# Fitting a minibinder to a thioredoxin family protein

A tryptophan next to a cysteine, on a loop surrounded by charged side chains, marks the site considered here. The target is a thioredoxin family protein from Chitinophagaceae, and the binder has 92 residues. Every structure and binding effect described here is predicted by computation, not measured.

Target sequence: MKQFFISMLLCACATLSFSQPLNNISKDRNGNPMLEGCCTREALLQEPFAAWFVPNYNNYVVDSSTAAQLKQHINNKTFVLFLGTWCGDSKREVPRLYKIFDYCGVKPEQIKLVMVSNHDTAYKQSPTHEEKGLNIFRVPTLLVLENGNEINRFVEYPVESLEKDLLKILSRSAYKDAYNKTK

Starting binder: QINLDYGYDPEDDYTILEYLVRVGMQPYISQPTLDALKKVFEKNGLDPKYVEQFKQLVEQFRKENKGLTDGEKRKKLAAAVEKFLQQIKQQQ

In silico complex, binder last:
């Protein structure tokens, strides 16, 4: 299993050398615009995605006491954020996650942003398949990594609050995401 | 196909209770979501006239529970939605 993931990662790196450009837009299964594949945050600031990203970002009130505690844990972390621009849970949580990241000083190079499809033939997949082997079954999903290894993840919605959940994840405290209880 | 802005995905096996909680946890309920709720109610044997009562339940819930964490809100909302579903099934 570890050797399989290492081999998959190397193959993914090779395909990225020849893969699609950033910030691609296609249509979702209902004909609405959908971001697809690897994107920058700036793609979410363009219409029609800004229509939900901007107000949800601006209206969120960060729990500043908890968020201040996150700051000591972010410098050695990287993040992979999977979302679908068609998904209401992504529209709710992703702007809020970015507001918390901004509060904590997380740099853009620490975050890999991956948009997945809602088409039946590519359900919750990216064209470059960053999700493969990572069990991305709900969006949004935020993988938290240290030294290239996933230490934990946030899945779909917070168990307590975004800030408190992230604090447990980033500090390597005991944390079960919203779906881990079904195991 | 139901055109929903939030939470509903026909590839997921959400119960109607789970779906309504996801909708109620959104910051607002858009008109496309209200239209889709009518179809979800029909698919689950519920009269779509009760969608307005669900909307008002959520609006009142948001007012009464501003100070709670999302986890606390979700637990309380699930209980309120479960009671709502039981009541409207009995009335129709």

Target residues are labelled as such; all other residues, and all mutations, belong to the binder.

## 1. Q1T+R74L

Q1, at the chain's tip, grazes target N30. R74, in helix 4, rests against target Y157 near the similarly charged target R92. The variant is predicted to bind far worse than the start. No reliable pose emerges, so neither mutation can be singled out.

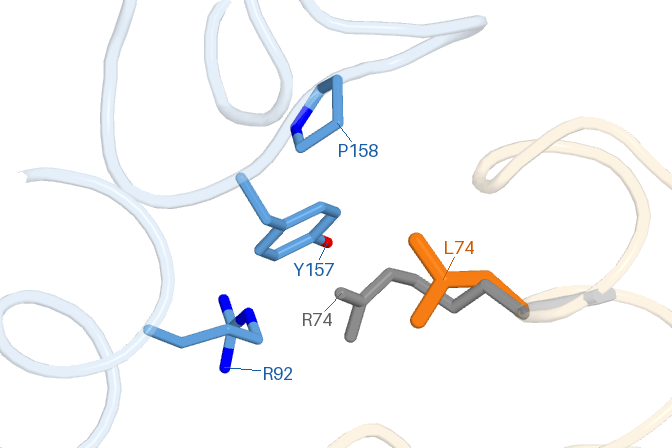
R74L overlaid on the earlier pose, with the old side chain gray, the new one orange, and target R92, Y157 and P158 blue. Only one of the repeated predictions is pictured each time, with dashes for its possible hydrogen bonds; only those that persist from model to model count as bonds in the text.

## 2. G7Y+D9Q+G71Y

In the N-terminal loop, G7 brushes target G88 and D89, while D9 forms a salt bridge with target R29 and contacts target Y123. G71, in helix 4, shares a backbone hydrogen bond with target E160. The modelled interface deteriorates severely, leaving no dependable pose. The tyrosines may crowd spaces suited to glycine, and glutamine lacks the bridging charge.

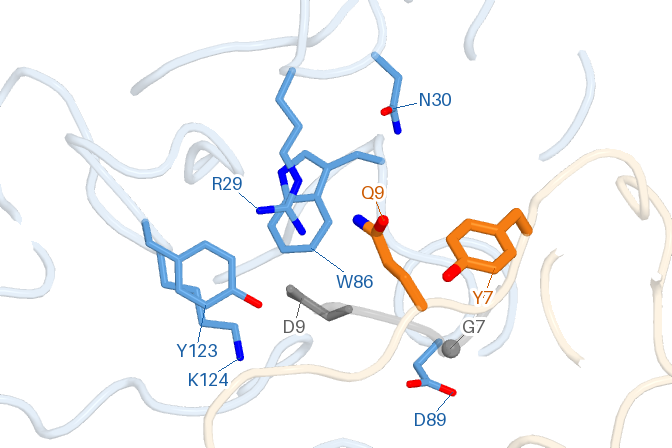
D9Q and G7Y with target R29, D89 and Y123.

## 3. R22G+G71K

R22, in helix 1, pairs with target E156 and hydrogen-bonds to target Y179; G71 meets the backbone of target E160. These mutations are expected to reduce affinity greatly. Placement becomes uncertain, but glycine cannot make arginine's bonds and may loosen the helix.

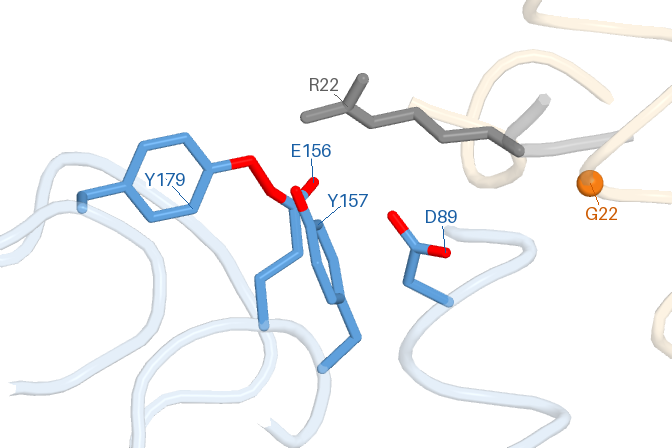
R22G with target E156, Y157 and Y179.

## 4. D12L+Y14F

Loop residue D12 bridges target K124 and R138, and Y14 hydrogen-bonds to target R138 and E156. By the score, this variant is far inferior. It has no convincing pose, perhaps because a carboxylate and a hydroxyl vanish together opposite a charged patch.

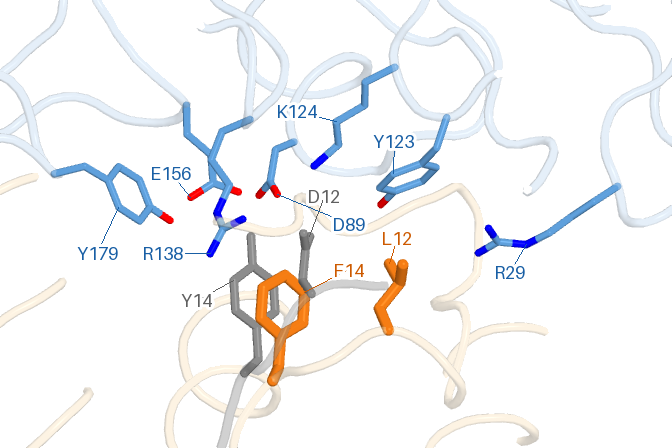
D12L+Y14F overlaid on the earlier pose, with target K124, R138 and E156.

## 5. E11M+G71Y

Loop residue E11 lies against target Y123, near the acidic target D120, while G71 bonds to target E160. Predicted binding is much worse, and the pose is unresolved. Every variant so far that enlarges G71 suffers, suggesting limited room, although none changes it alone.

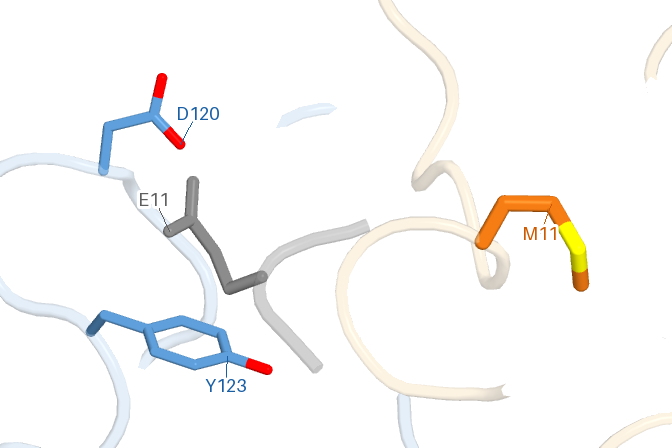
E11M overlaid on the earlier pose, with target D120 and Y123.

## 6. D70E+R74H+K83Q

All three positions lie in helix 4. D70 pairs with target R96 and contacts target P158 and E160, but sits near the acidic target E93. R74 touches target Y157 close to target R92, and K83 has no steady partner. The modelled interface improves, making this the best design so far.

E70 keeps the salt bridge while giving up its other contacts, and H74 still meets target Y157. The binder shifts: Y6 gains target R92, Y8 gains contacts with target G88 and D89, and D9 leaves target Y123. Relief of two charge repulsions is a plausible cause, since glutamate reaches farther and histidine is mostly neutral. All three mutations carry forward.

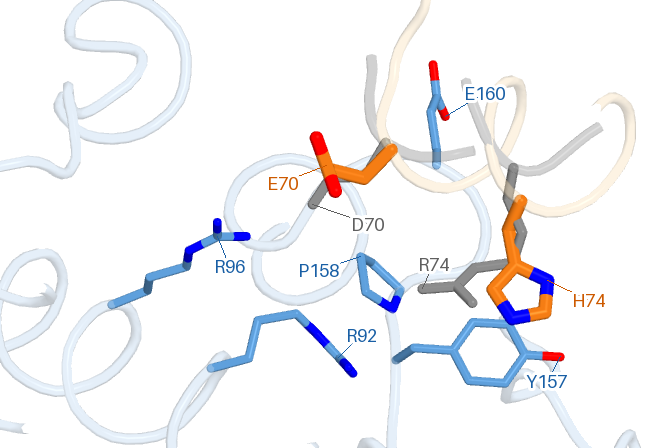
D70E and R74H with target R92, R96 and Y157.

## 7. Y8N+E11K

Y8 now covers target G88 and D89 and hydrogen-bonds to target D89 and R92. The backbone of E11 bonds to target R29. This variant is predicted to bind far worse than the best design so far. In a shifted pose, K11 reaches target D120 but N8 has no lasting contact, suggesting that a small amide cannot replace the ring.

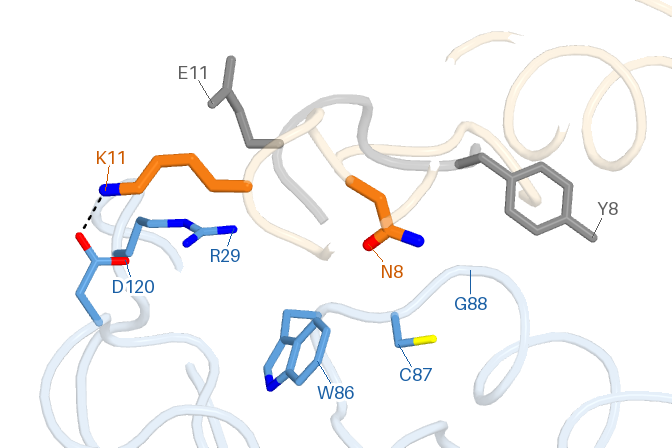
Y8N+E11K with target R29, G88 and D120, the old binder overlaid on the new pose.

## 8. E18G+E70D+H74R

E18, in helix 1, pairs with target R138; E70 pairs with target R96, and H74 touches target Y157. The modelled interface deteriorates sharply. G18 makes no steady contact, and the restored D70 and R74 again approach like charges. The lost bridge and renewed repulsion may both contribute.

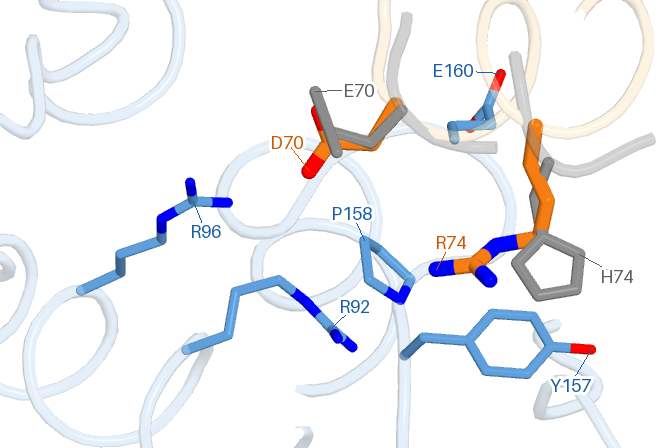
E70D and H74R with target R92, R96 and Y157.

## 9. D12Y+D13F

D12 now pairs with target R29, while its loop neighbor D13 bridges target K124 and R138 and hydrogen-bonds to target Y123. A large loss of affinity is expected. No trustworthy pose remains, probably because aromatic rings cannot supply the lost salt bridges.

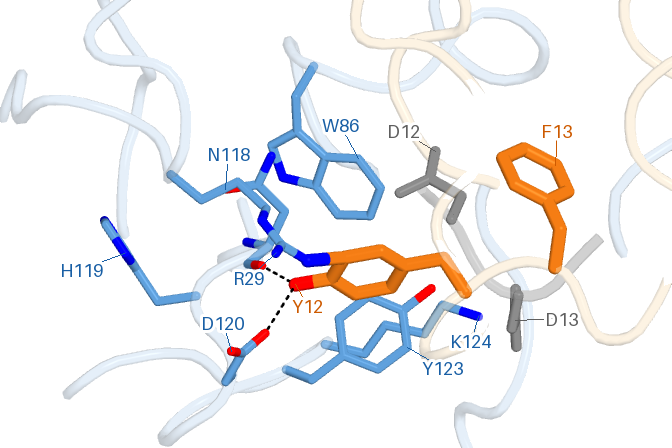
D12Y+D13F with target R29, Y123 and K124.

## 10. Y8V+D9T+D13Q

Y8 lies over target G88 and D89, D9 engages target R29 and N30, and D13 pairs with target K124 and R138. The variant scores as greatly inferior and cannot be placed reliably. Removing a ring and two charges may leave the loop too few anchors.

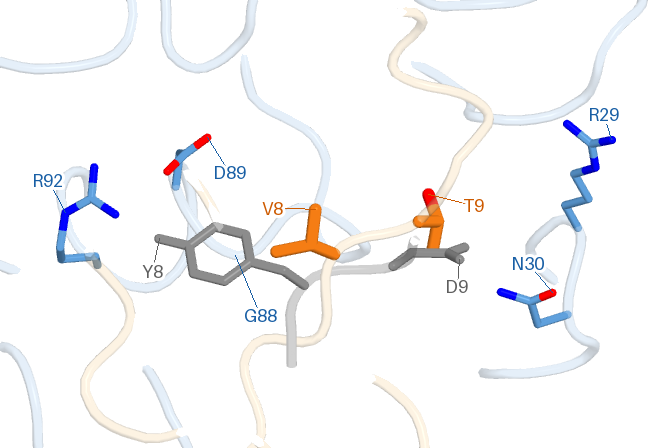
Y8V and D9T with target R29, N30, G88 and D89.

## 11. D12L+D13L+T69A

The two aspartates face target R29, K124 and R138, while T69, just before helix 4, hydrogen-bonds to the backbone of target E160. Binding is predicted to be far worse, with no settled pose. All three replacements are nonpolar, so lost polar bonds are a likely cause.

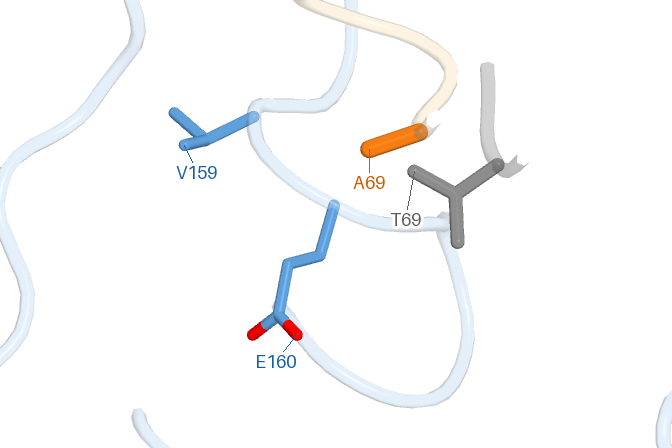
T69A with target V159 and E160.

## 12. Y6M+D9S

Loop residue Y6 nestles against target G88, K91 and R92; D9 holds target R29 and N30. The modelled interface deteriorates greatly. M6 only skims the surface, S9 moves to target Y123, and Y8 loses its packing as the binder shifts. The loop's contacts appear to depend on one another.

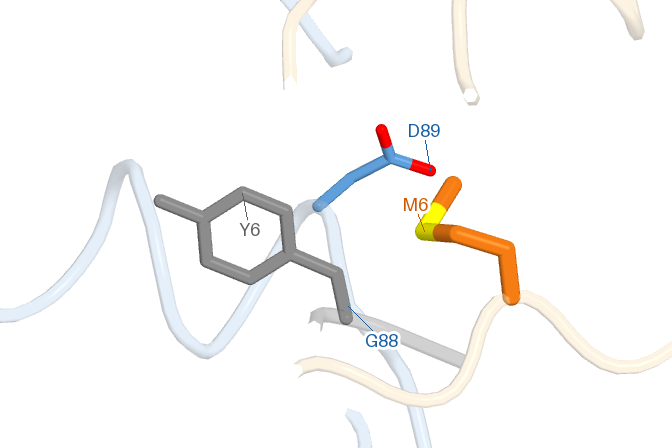
Y6M with target G88 and D89, the old binder overlaid on the new pose.

## 13. E70D+H74R

E70, paired with target R96, and H74, against target Y157, revert while Q83 stays. The result is inferior by the score. Like charges again sit near target E93 and R92, and Y8 and D9 lose contacts. This supports crediting the E70 and H74 pair in variant 6. Variant 8 differs from this one only by E18G and falls further, which suggests that E18 matters too.

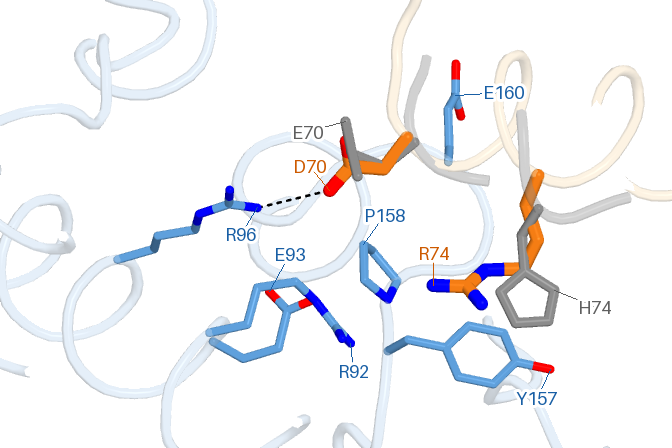
E70D+H74R with target R92, E93, R96 and Y157.

## 14. D9W+E11R+H74M

D9 and the backbone of E11 engage target R29, and H74 leans on target Y157. These mutations are expected to reduce affinity steeply. M74 preserves its contact, but W9 settles on target C87 and G88, R11 makes only glancing contact, and Y8 leaves target D89. A more positive loop probably suits the nearby basic residues poorly.

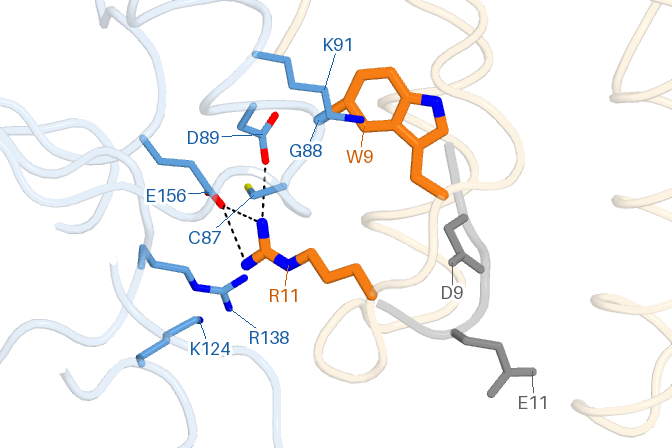
E11R and D9W with target C87, G88 and K124, the old binder overlaid on the new pose.

## 15. D12E+G71S

D12 pairs with target R29, and G71 bonds to the backbone of target E160. The variant is predicted to bind much worse. E12 switches to target Y123, K124 and R138, S71 bonds to the backbone of target V159, and Y6 and Y8 lose contacts. Even small additions can apparently displace the binder at a cost that new bonds do not repay.

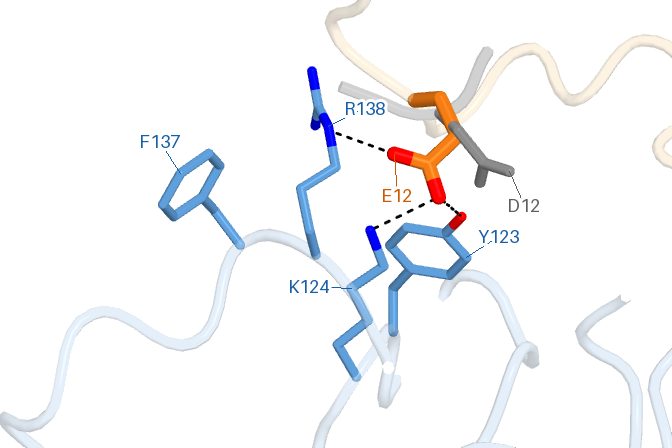
D12E with target Y123, K124 and R138, the old binder overlaid on the new pose.

## 16. L4I+E18Q+E70H

Loop residue L4 touches target P55, while E18 and E70 pair with target R138 and R96, respectively. By the score, the variant is far inferior. I4 moves to target G88 and K91, H70 lies against target R92, Y157 and P158, and Y8 loses its packing. Both salt bridges disappear, which may explain the shift.

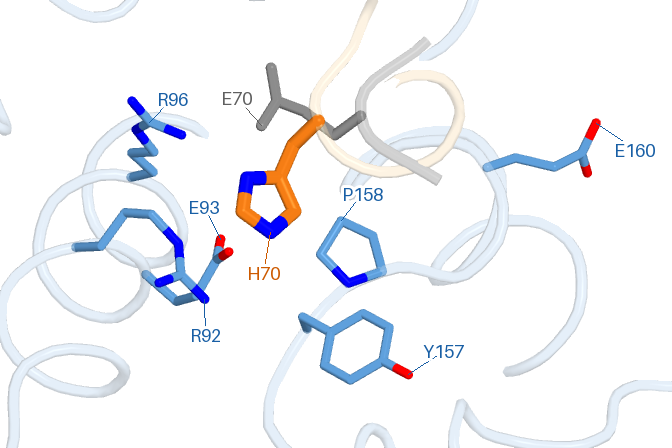
E70H with target R92, R96, Y157 and P158.

## 17. I2V+L4I

Near the N-terminus, I2 has no stable partner and L4 rests on target P55, in a helix. The pair is expected to enhance affinity and carries forward into the best design so far. V2 meets target N59 and I4 meets target N56, although Y8 loses its hydrogen bond to target D89. The new side chains may fit this helix more closely, but their contributions cannot be separated.

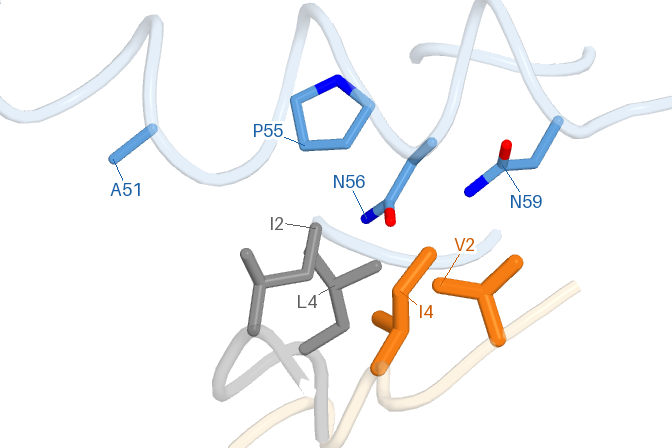
I2V+L4I with target P55, N56 and N59.

## 18. Y8F+E18I+E70M

Y8 covers target G88 and D89 and hydrogen-bonds to target R92. E18 pairs with target R138, and E70 now shares a backbone hydrogen bond with target E160. The modelled interface deteriorates drastically, and no credible pose remains. Losing a hydroxyl and two carboxylates near target arginines is a possible reason.

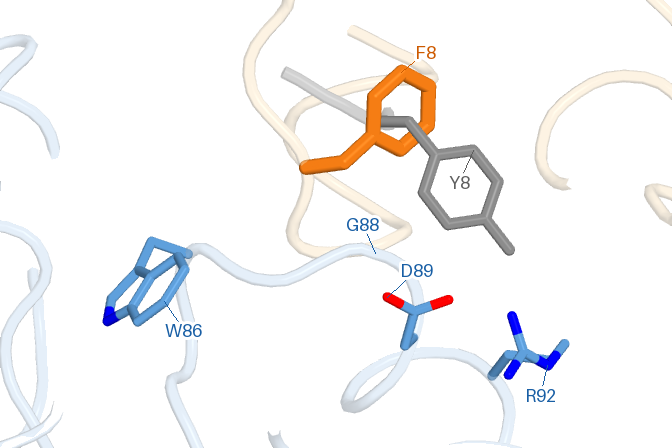
Y8F overlaid on the earlier pose, with target G88, D89 and R92.

## What the target wants from a binder

The best design overall is variant 17, which carries I2V+L4I+D70E+R74H+K83Q. It is predicted to bind far better than the start, with a confidently modelled interface.

Final binder: QVNIDYGYDPEDDYTILEYLVRVGMQPYISQPTLDALKKVFEKNGLDPKYVEQFKQLVEQFRKENKGLTEGEKHKKLAAAVEQFLQQIKQQQ

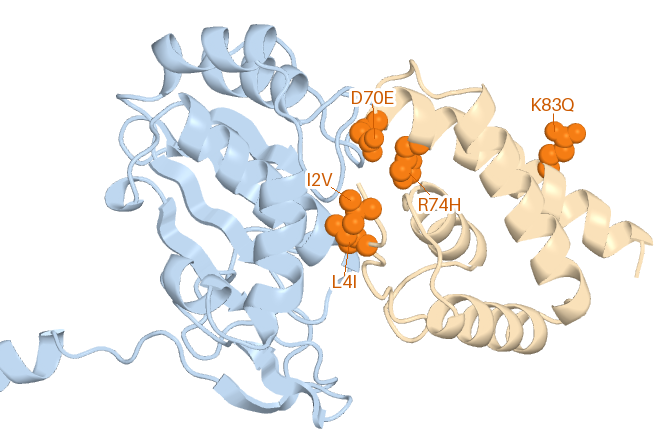
The final complex, with the target pale blue, the binder pale orange, and side chains that differ from the start as orange spheres.

The predictions favor an N-terminal loop with branched hydrophobic residues at 2 and 4, against target N59 and N56, and tyrosines at 6 and 8, lying over target G88 and hydrogen-bonding to target R96 and R92. Aspartates at 9 and 12 pair with target R29, with D12 also resting on target W86, while D13 meets target Y123 and Y14 bonds to target D89.

In helix 1, they favor complementary charges: E18 for target R138, and R22 for target D89 and E156. Around helix 4, they favor T69, E70 and G71 along the backbone of target E160, with histidine at 74 against target Y157.

The changes to avoid, judging from variants that always combine mutations, are stripping the loop of its aspartates or tyrosines, neutralizing E18, enlarging G71, and restoring D70 and R74 beside like charges on the target.